The binder covered a largely helical surface of a bacterial HTH cro/C1-type domain-containing protein, where arginines and other polar residues surround an isoleucine and a proline. All structures and binding effects described here were computed, and none was measured.

Target sequence: MAIRPSEKLHDVGEFIRQQRENAQQSIRDLARSAGVSNPYLSQIERGIRRPSADILQQIARALEISAETLYVRAGILDGTPPETSSVPEAINNDERLTPEQKQSLLSVYRSFVGSQETTAPVADPQ

Starting minibinder, 63 residues: SPNYTAEERAANKREYISDYRALRDQGLTPEEALYILEDAVKFGEITPEQAVEVILAYLRSLQ

Predicted structure:
Amino acid sequence: MAIRPSEKLHDVGEFIRQQRENAQQSIRDLARSAGVSNPYLSQIERGIRRPSADILQQIARALEISAETLYVRAGILDGTPPETSSVPEAINNDERLTPEQKQSLLSVYRSFVGSQETTAPVADPQ
Amino acid sequence: SPNYTAEERAANKREYISDYRALRDQGLTPEEALYILEDAVKFGEITPEQAVEVILAYLRSLQ
Repeated sequence: MAIRPSEKLHDVGEFIRQQRENAQQSIRDLARSAGVSNPYLSQIERGIRRPSADILQQIARALEISAETLYVRAGILDGTPPETSSVPEAINNDERLTPEQKQSLLSVYRSFVGSQETTAPVADPQ
Repeated sequence: SPNYTAEERAANKREYISDYRALRDQGLTPEEALYILEDAVKFGEITPEQAVEVILAYLRSLQ
């Protein structure tokens, strides 16, 4: 079960790609939001370039996911990727839900919690 | 937004060509260019034909 450092770099890149595609963002969209170039993000997603912790934090913020999750997957922190993130993140990551169902649950959740901090813009449900 | 008009796609194509000239000096490889352009087509930013135009422009710049 041990994951080698190169496998962790590939794993974090693939995870970033999956989260970006779930958010329906192109490489250009995420790169702009994270303040990095298209080739730099491409190299991170393909597991060719090791991102710094600062860049991972910018990517996590742009994707609305935990930076700690990216740190663990990148091998910057020891441990299992944290399962305890926000409820919106848990909803977005649930593979049993369609995109429409995710948006419906997020809307209901936000309605019940009221004045919680505004999240980053969510892609408009189609 | 994945709903680009033909005019917007033409502008996106020109932006990709311009970006690739600047990024070539930063080490953009043909594999990276293809990866990014396949993604751009997937999200409707450019058409497959436009992606070919961008790739050809990139390859010509490598002389």

In the binder's second helix, Tyr35 and Ile36 lay against target Ser42, Asp39 paired with target Arg20, and Phe43 covered the target loop from Gln24 to Ser26. Binder Asn12 and Glu15 in the first helix and Glu45 in a loop converged on target Arg28. Each mutant was made from and compared with the parent sequence, meaning the best binder up to that point.

Against the target, the p.Leu28Phe/p.Glu45Trp form was predicted to perform worse than the parent sequence. Binder Trp45 kept the hydrogen bond to target Ser26 but replaced the salt bridge to target Arg28 with simple packing. Binder residue 28 moved from target Pro39 to Gln43 and Ile48, and nearby contacts rearranged, so the decline could not be traced to either mutation.

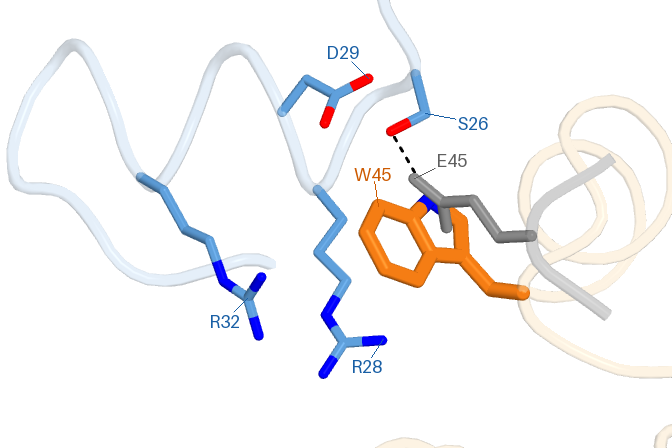
Binder p.Glu45Trp, with the old side chain in gray, the new one in orange, and target Ser26, Arg28, Asp29 and Arg32 in blue. Dashes in these pictures mark polar contacts in a single prediction; the text counts only contacts that most of the models share.

The modelled complex with the binder bearing p.Tyr35Gly and p.Ile36Trp was likely looser than that of the parent sequence. The mutant could not be placed reliably. Glycine removed a ring that had rested against target Arg17, Ile27, Ser42 and Arg46, while tryptophan may have been too bulky beside target Asn38 and Ser42.

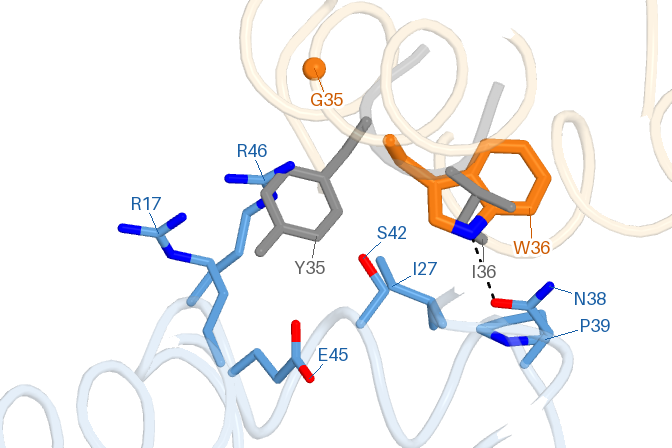
Binder p.Tyr35Gly and p.Ile36Trp near target Arg17, Ile27, Asn38, Ser42 and Arg46.

For binding to the target, p.Glu32Gln with p.Phe43Tyr was predicted to be detrimental. Binder Gln32 still touched target Gln43 but no longer hydrogen-bonded to it. Binder Tyr43 stayed on the target loop while losing contact with target Glu21. Both mutations preserved approximate shape, yet each gave up an interaction that may have mattered.

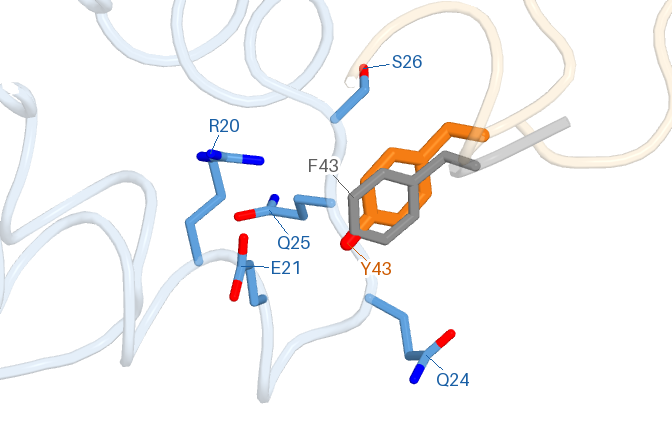
Binder p.Phe43Tyr beside target Glu21, Gln24, Gln25 and Ser26.

The p.Asn12Asp/p.Glu31Gln mutant was computed to bind less tightly than the parent sequence, and its position on the target was uncertain. Binder Asn12 had hydrogen-bonded to target Arg28, and binder Glu31 had paired with target Arg46. A neutral glutamine cannot form that salt bridge, although its effect could not be separated from that of the new aspartate.

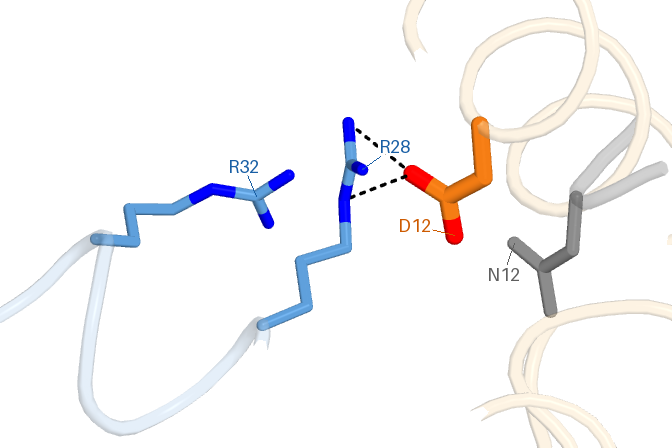
Binder p.Asn12Asp with target Arg28 and Arg32.

Together, p.Tyr4Thr and p.Glu31Asp left predicted affinity about as it was, and the parent sequence was retained. Binder residue 4 lost a marginal contact with target Arg28, and the shorter Asp31 scarcely reached target Arg46. Salt bridges from binder Glu15 to target Arg32 and from binder Glu45 to target Arg28 also disappeared. The unchanged outcome suggested that some charge pairs contributed little, as is common where water competes for them.

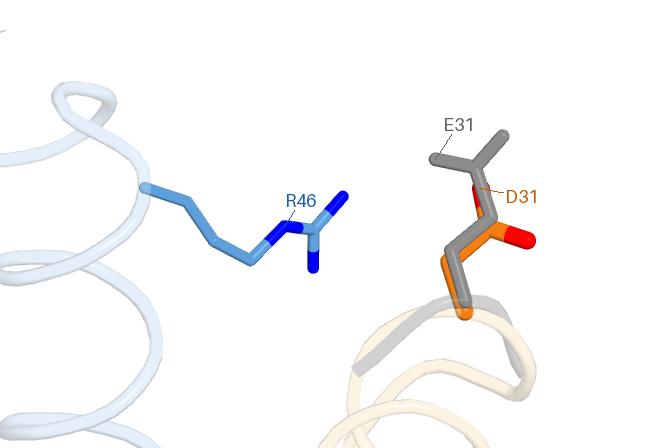
Binder p.Glu31Asp opposite target Arg46.

Relative to the parent sequence, p.Glu15Arg with p.Phe43Leu seemed in the model to strongly disfavor complex formation. No dependable binding geometry emerged. Binder Glu15 had paired with target Arg28 and Arg32, so an arginine there probably met repulsion, while leucine removed the flat aromatic face that had covered the target loop.

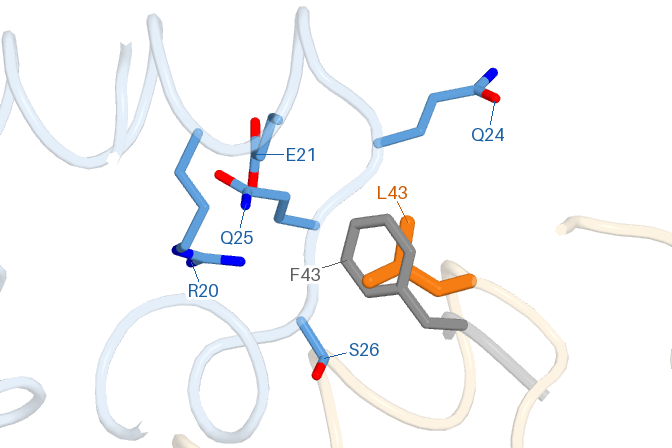
Binder p.Phe43Leu near target Glu21, Gln24, Gln25 and Ser26.

The p.Glu32Lys/p.Glu45Arg form was predicted to perform far worse against the target than the parent sequence. Its contacts could not be assigned with confidence. Binder Glu32 had hydrogen-bonded to target Gln43, and binder Glu45 had engaged target Ser26 and Arg28. Reversing both charges plausibly made the binder a poor match for this arginine-rich surface.

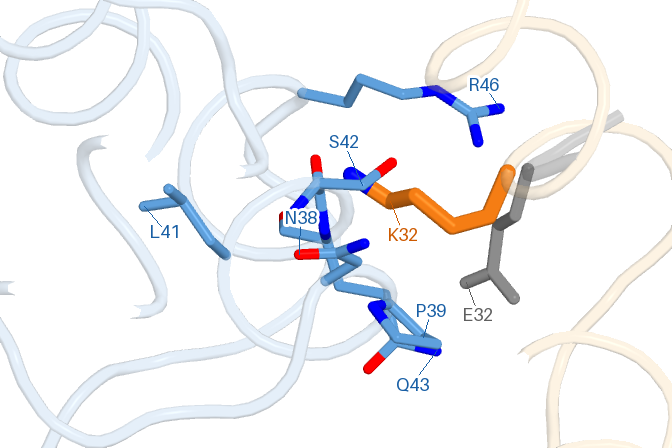
Binder p.Glu32Lys, overlaid on the parent pose, with target Pro39, Ser42, Gln43 and Arg46.

With p.Glu32Gln and p.Glu45Met, the computed complex was likely far looser than with the parent sequence. The same glutamates were now neutralized, and again no reliable arrangement was found. Added positive charge was thus not required for a large decline at this pair of positions, and losing the carboxylates may have been enough.

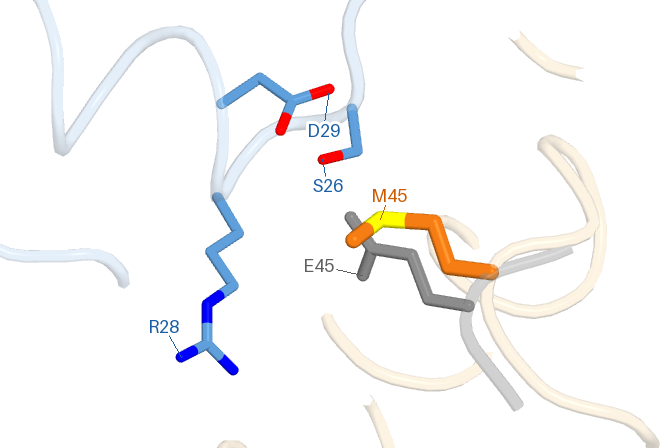
Binder p.Glu45Met beside target Ser26, Arg28 and Asp29.

For target binding, p.Ser18Gly with p.Ile36Leu was predicted to be beneficial. Binder residue 18 had no lasting target contact before or after. Binder Ile36 had touched target Asn38 and Ser42, whereas Leu36 met target Ile27, Asn38 and Pro39. Leucine branches farther from the backbone and may have reached these nonpolar surfaces more easily, although its contribution was not isolated. Both mutations entered the parent sequence.

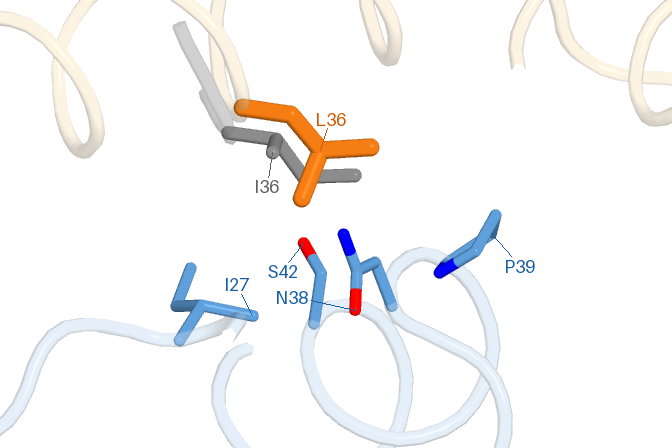
Binder p.Ile36Leu among target Ile27, Asn38, Pro39 and Ser42.

The p.Tyr35Leu/p.Lys42Tyr mutant was expected to bind far less tightly than this new parent sequence. Binder Leu35 retained only target Arg46, losing the tyrosine's hydrogen bond to target Arg17 and its packing against Ile27 and Ser42. Binder Tyr42 offered no stable replacement for the lysine's salt bridge to target Glu21. New contacts from the binder's first helix to target Asn38 and Pro39 apparently did not compensate.

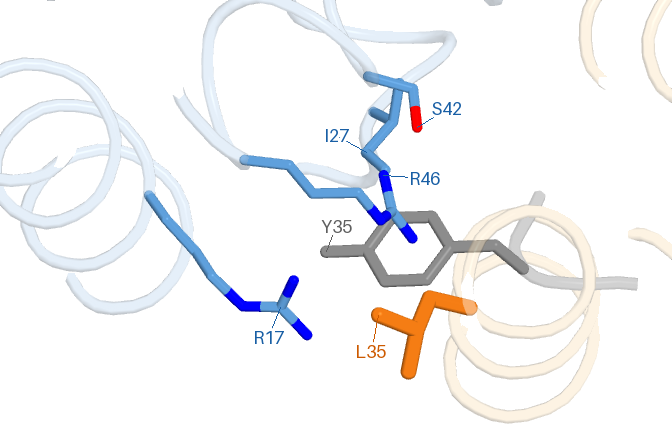
Binder p.Tyr35Leu with target Arg17, Ile27, Ser42 and Arg46.

The combination of p.Tyr4Trp and p.Leu36Thr weakened predicted affinity relative to the parent sequence. Binder Tyr4 had by then formed a hydrogen bond to target Arg28, which Trp4 only grazed. Binder Thr36 hydrogen-bonded to target Asn38 but gave up packing against target Ile27 and Pro39, suggesting that a polar contact was a poor exchange for hydrophobic coverage.

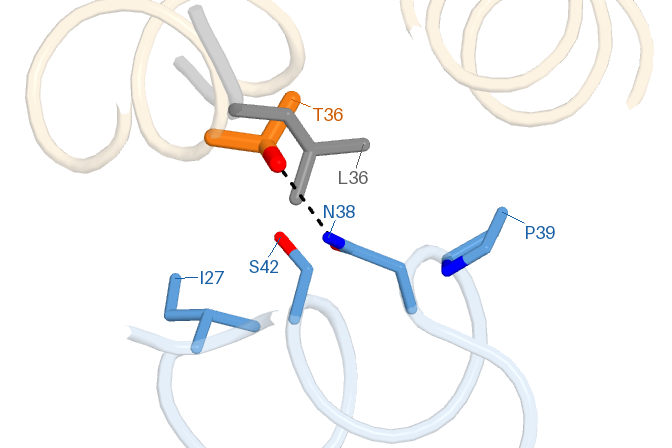
Binder p.Leu36Thr near target Ile27, Asn38, Pro39 and Ser42.

Compared with the parent sequence, p.Leu28Phe with p.Phe43Gln appeared to strongly disfavor formation of the modelled complex. The bound orientation remained unresolved. Binder Leu28 had rested on target Pro39, where a larger ring may have fitted poorly, and a flexible glutamine probably could not reproduce the broad contact of binder Phe43 with the target loop.

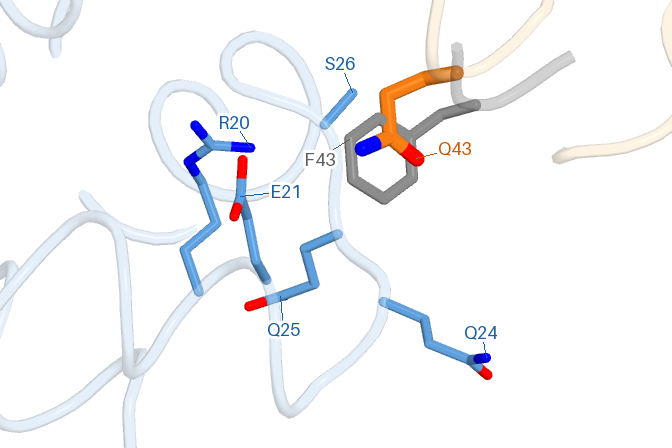
Binder p.Phe43Gln beside target Glu21, Gln24, Gln25 and Ser26.

Against the target, the p.Tyr35Trp/p.Phe43Thr form was computed to perform far worse than the parent sequence. Both aromatic contacts of the binder's second helix were altered, and no trustworthy placement resulted. Tryptophan lacks the hydroxyl that tyrosine offered target Arg17, and threonine was probably too small to span the target loop.

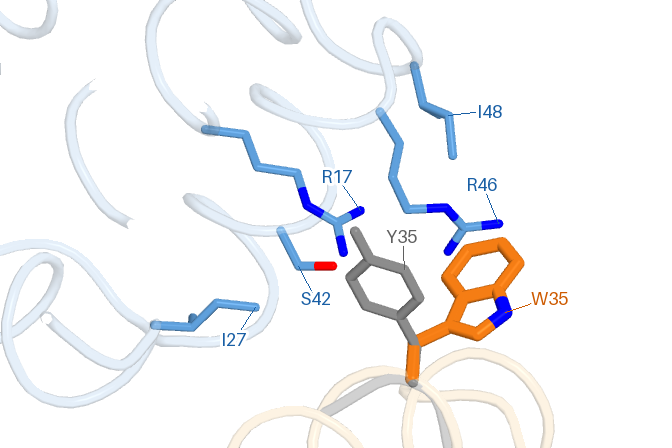
Binder p.Tyr35Trp, overlaid on the parent pose, with target Arg17, Ile27, Ser42, Arg46 and Ile48.

The complex with the binder bearing p.Phe43Asp and p.Glu45Leu was predicted to be far looser than that of the parent sequence. Its geometry was uncertain, leaving only the old contacts as a guide. Aspartate replaced a ring with a negative charge near target Glu21, and the leucine side chain could supply neither the hydrogen bond to target Ser26 nor the salt bridge to target Arg28.

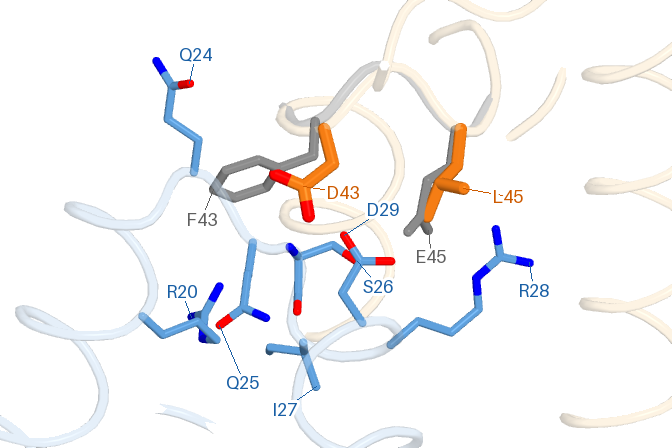
Binder p.Phe43Asp and p.Glu45Leu, overlaid on the parent pose, with target Arg20 and Gln24 through Asp29.

For binding to the target, p.Glu7Ala with p.Gln50Asp was predicted to be highly beneficial. Neither binder position, in the first and third helices respectively, held a steady target contact before or after, so direct contacts did not explain the gain. Elsewhere, binder Glu15 and Asp19 gained hydrogen bonds to target Asn38, and Asp19 settled against target Pro39. Binder Leu28 and Leu36 left that proline, and binder Tyr35 left target Ser42. An indirect effect on the binder's shape or seating was possible, but the same new contacts had appeared with p.Tyr35Leu/p.Lys42Tyr and did not guarantee improvement. Both mutations were carried into the parent sequence.

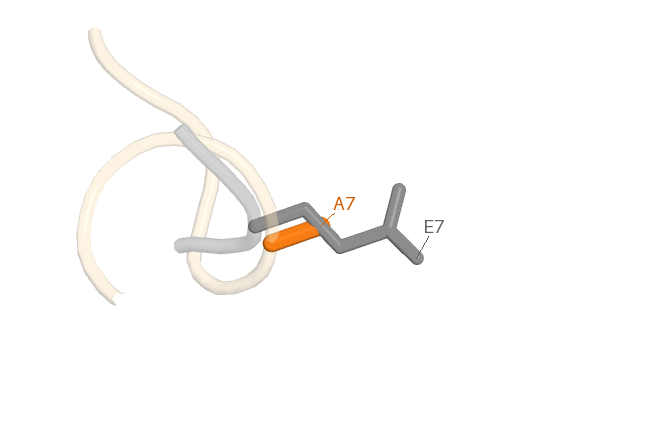
Binder p.Glu7Ala, with the old binder overlaid on the new pose and no target residue near enough to be drawn.

The p.Asn12Glu/p.Leu23Asp mutant was modelled as binding far less tightly than the updated parent sequence. Binder residue 12 lost its hydrogen bond to target Arg28. Binder Asp23 kept contact with target Pro39 but not Gln43, placing a charge against a nonpolar ring, which was probably costly. Binder Tyr4 and Glu15 also lost polar contacts, and gains such as a salt bridge from binder Asp19 to target Arg28 seemed insufficient.

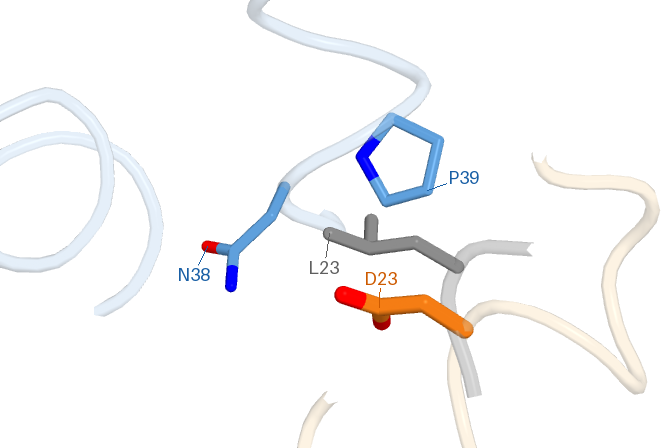
Binder p.Leu23Asp near target Asn38 and Pro39, with the old binder overlaid on the new pose.

Introducing p.Gln26Glu and p.Leu36Ile greatly weakened predicted affinity relative to the parent sequence. Binder Gln26, in the first helix, had hydrogen-bonded to target Gln43 and Arg49, whereas Glu26 made no persistent contact despite its complementary charge. Binder Ile36 touched target Ile27, Asn38 and Ser42, just as leucine had. The contacts pointed to the lost amide, although a poorer fit of isoleucine could not be excluded.

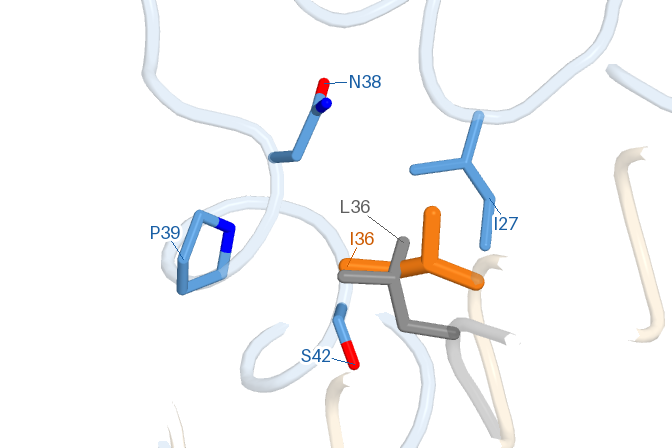
Binder p.Leu36Ile among target Ile27, Asn38, Pro39 and Ser42.

Relative to the parent sequence, p.Leu36Ser with p.Phe43Tyr was predicted to strongly disfavor complex formation. Binder Ser36 made only glancing contact with target Ile27, Asn38 and Ser42, probably leaving the site underfilled. Target Asn38 lost its hydrogen bonds to binder Glu15 and Asp19 and bonded to binder Tyr16 instead. Binder Tyr43 kept its loop contacts and added a hydrogen bond to the backbone of target Gln25, which did not rescue the mutant.

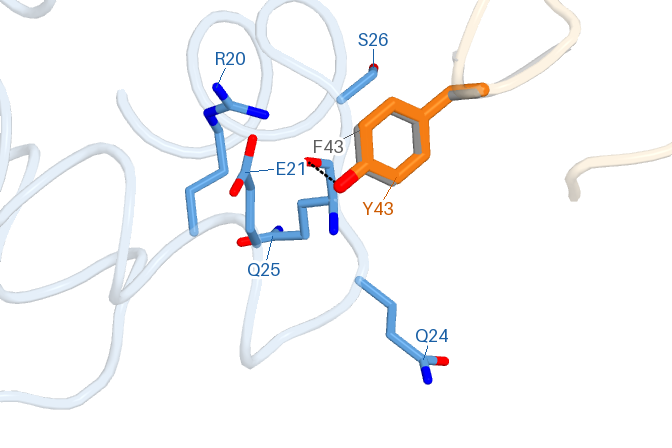
Binder p.Phe43Tyr with target Arg20, Glu21, Gln24, Gln25 and Ser26.

The best design carried p.Glu7Ala, p.Ser18Gly, p.Ile36Leu and p.Gln50Asp. It was predicted to bind far better than the starting minibinder, and its interface was modelled with confidence.

Final sequence: SPNYTAAERAANKREYIGDYRALRDQGLTPEEALYLLEDAVKFGEITPEDAVEVILAYLRSLQ

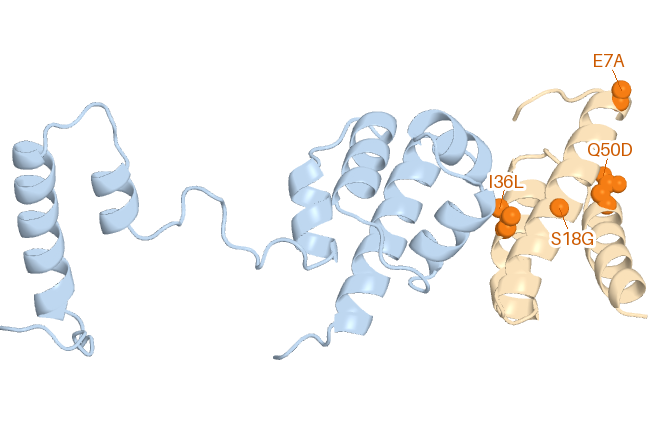
The whole final complex, with the target in pale blue, the binder in pale orange, and side chains that differ from the start as orange spheres.

Because mutations came in pairs, preferences at single positions remained inferences. The predictions favored an interface built on the binder's second helix: Tyr35, offering a ring and a hydroxyl among target Arg17, Ile27, Glu45 and Arg46; Leu36, filling the space by target Ile27, Asn38 and Ser42; and Phe43, lying across target Gln24 to Ser26. Binder Asp39, which engaged target Arg20 and the Ile27 backbone, was never varied, and binder Lys42 remained paired with target Glu21.

Around this core, the predictions favored binder Glu15, Glu45 and the neutral Asn12 near target Arg28, a nonpolar Leu23 against target Pro39, an amide at binder position 26 for target Gln43 and Arg49, and retention of binder Leu28 and Glu32. A shorter acid was tolerated at binder position 31, and the largest gain came from positions with no steady target contact. The predictions disfavored mutants that reversed or removed the binder's interfacial negative charges, added acids at positions 12, 23 or 26, replaced Tyr35 or Phe43, or put a small polar or very bulky side chain at position 36.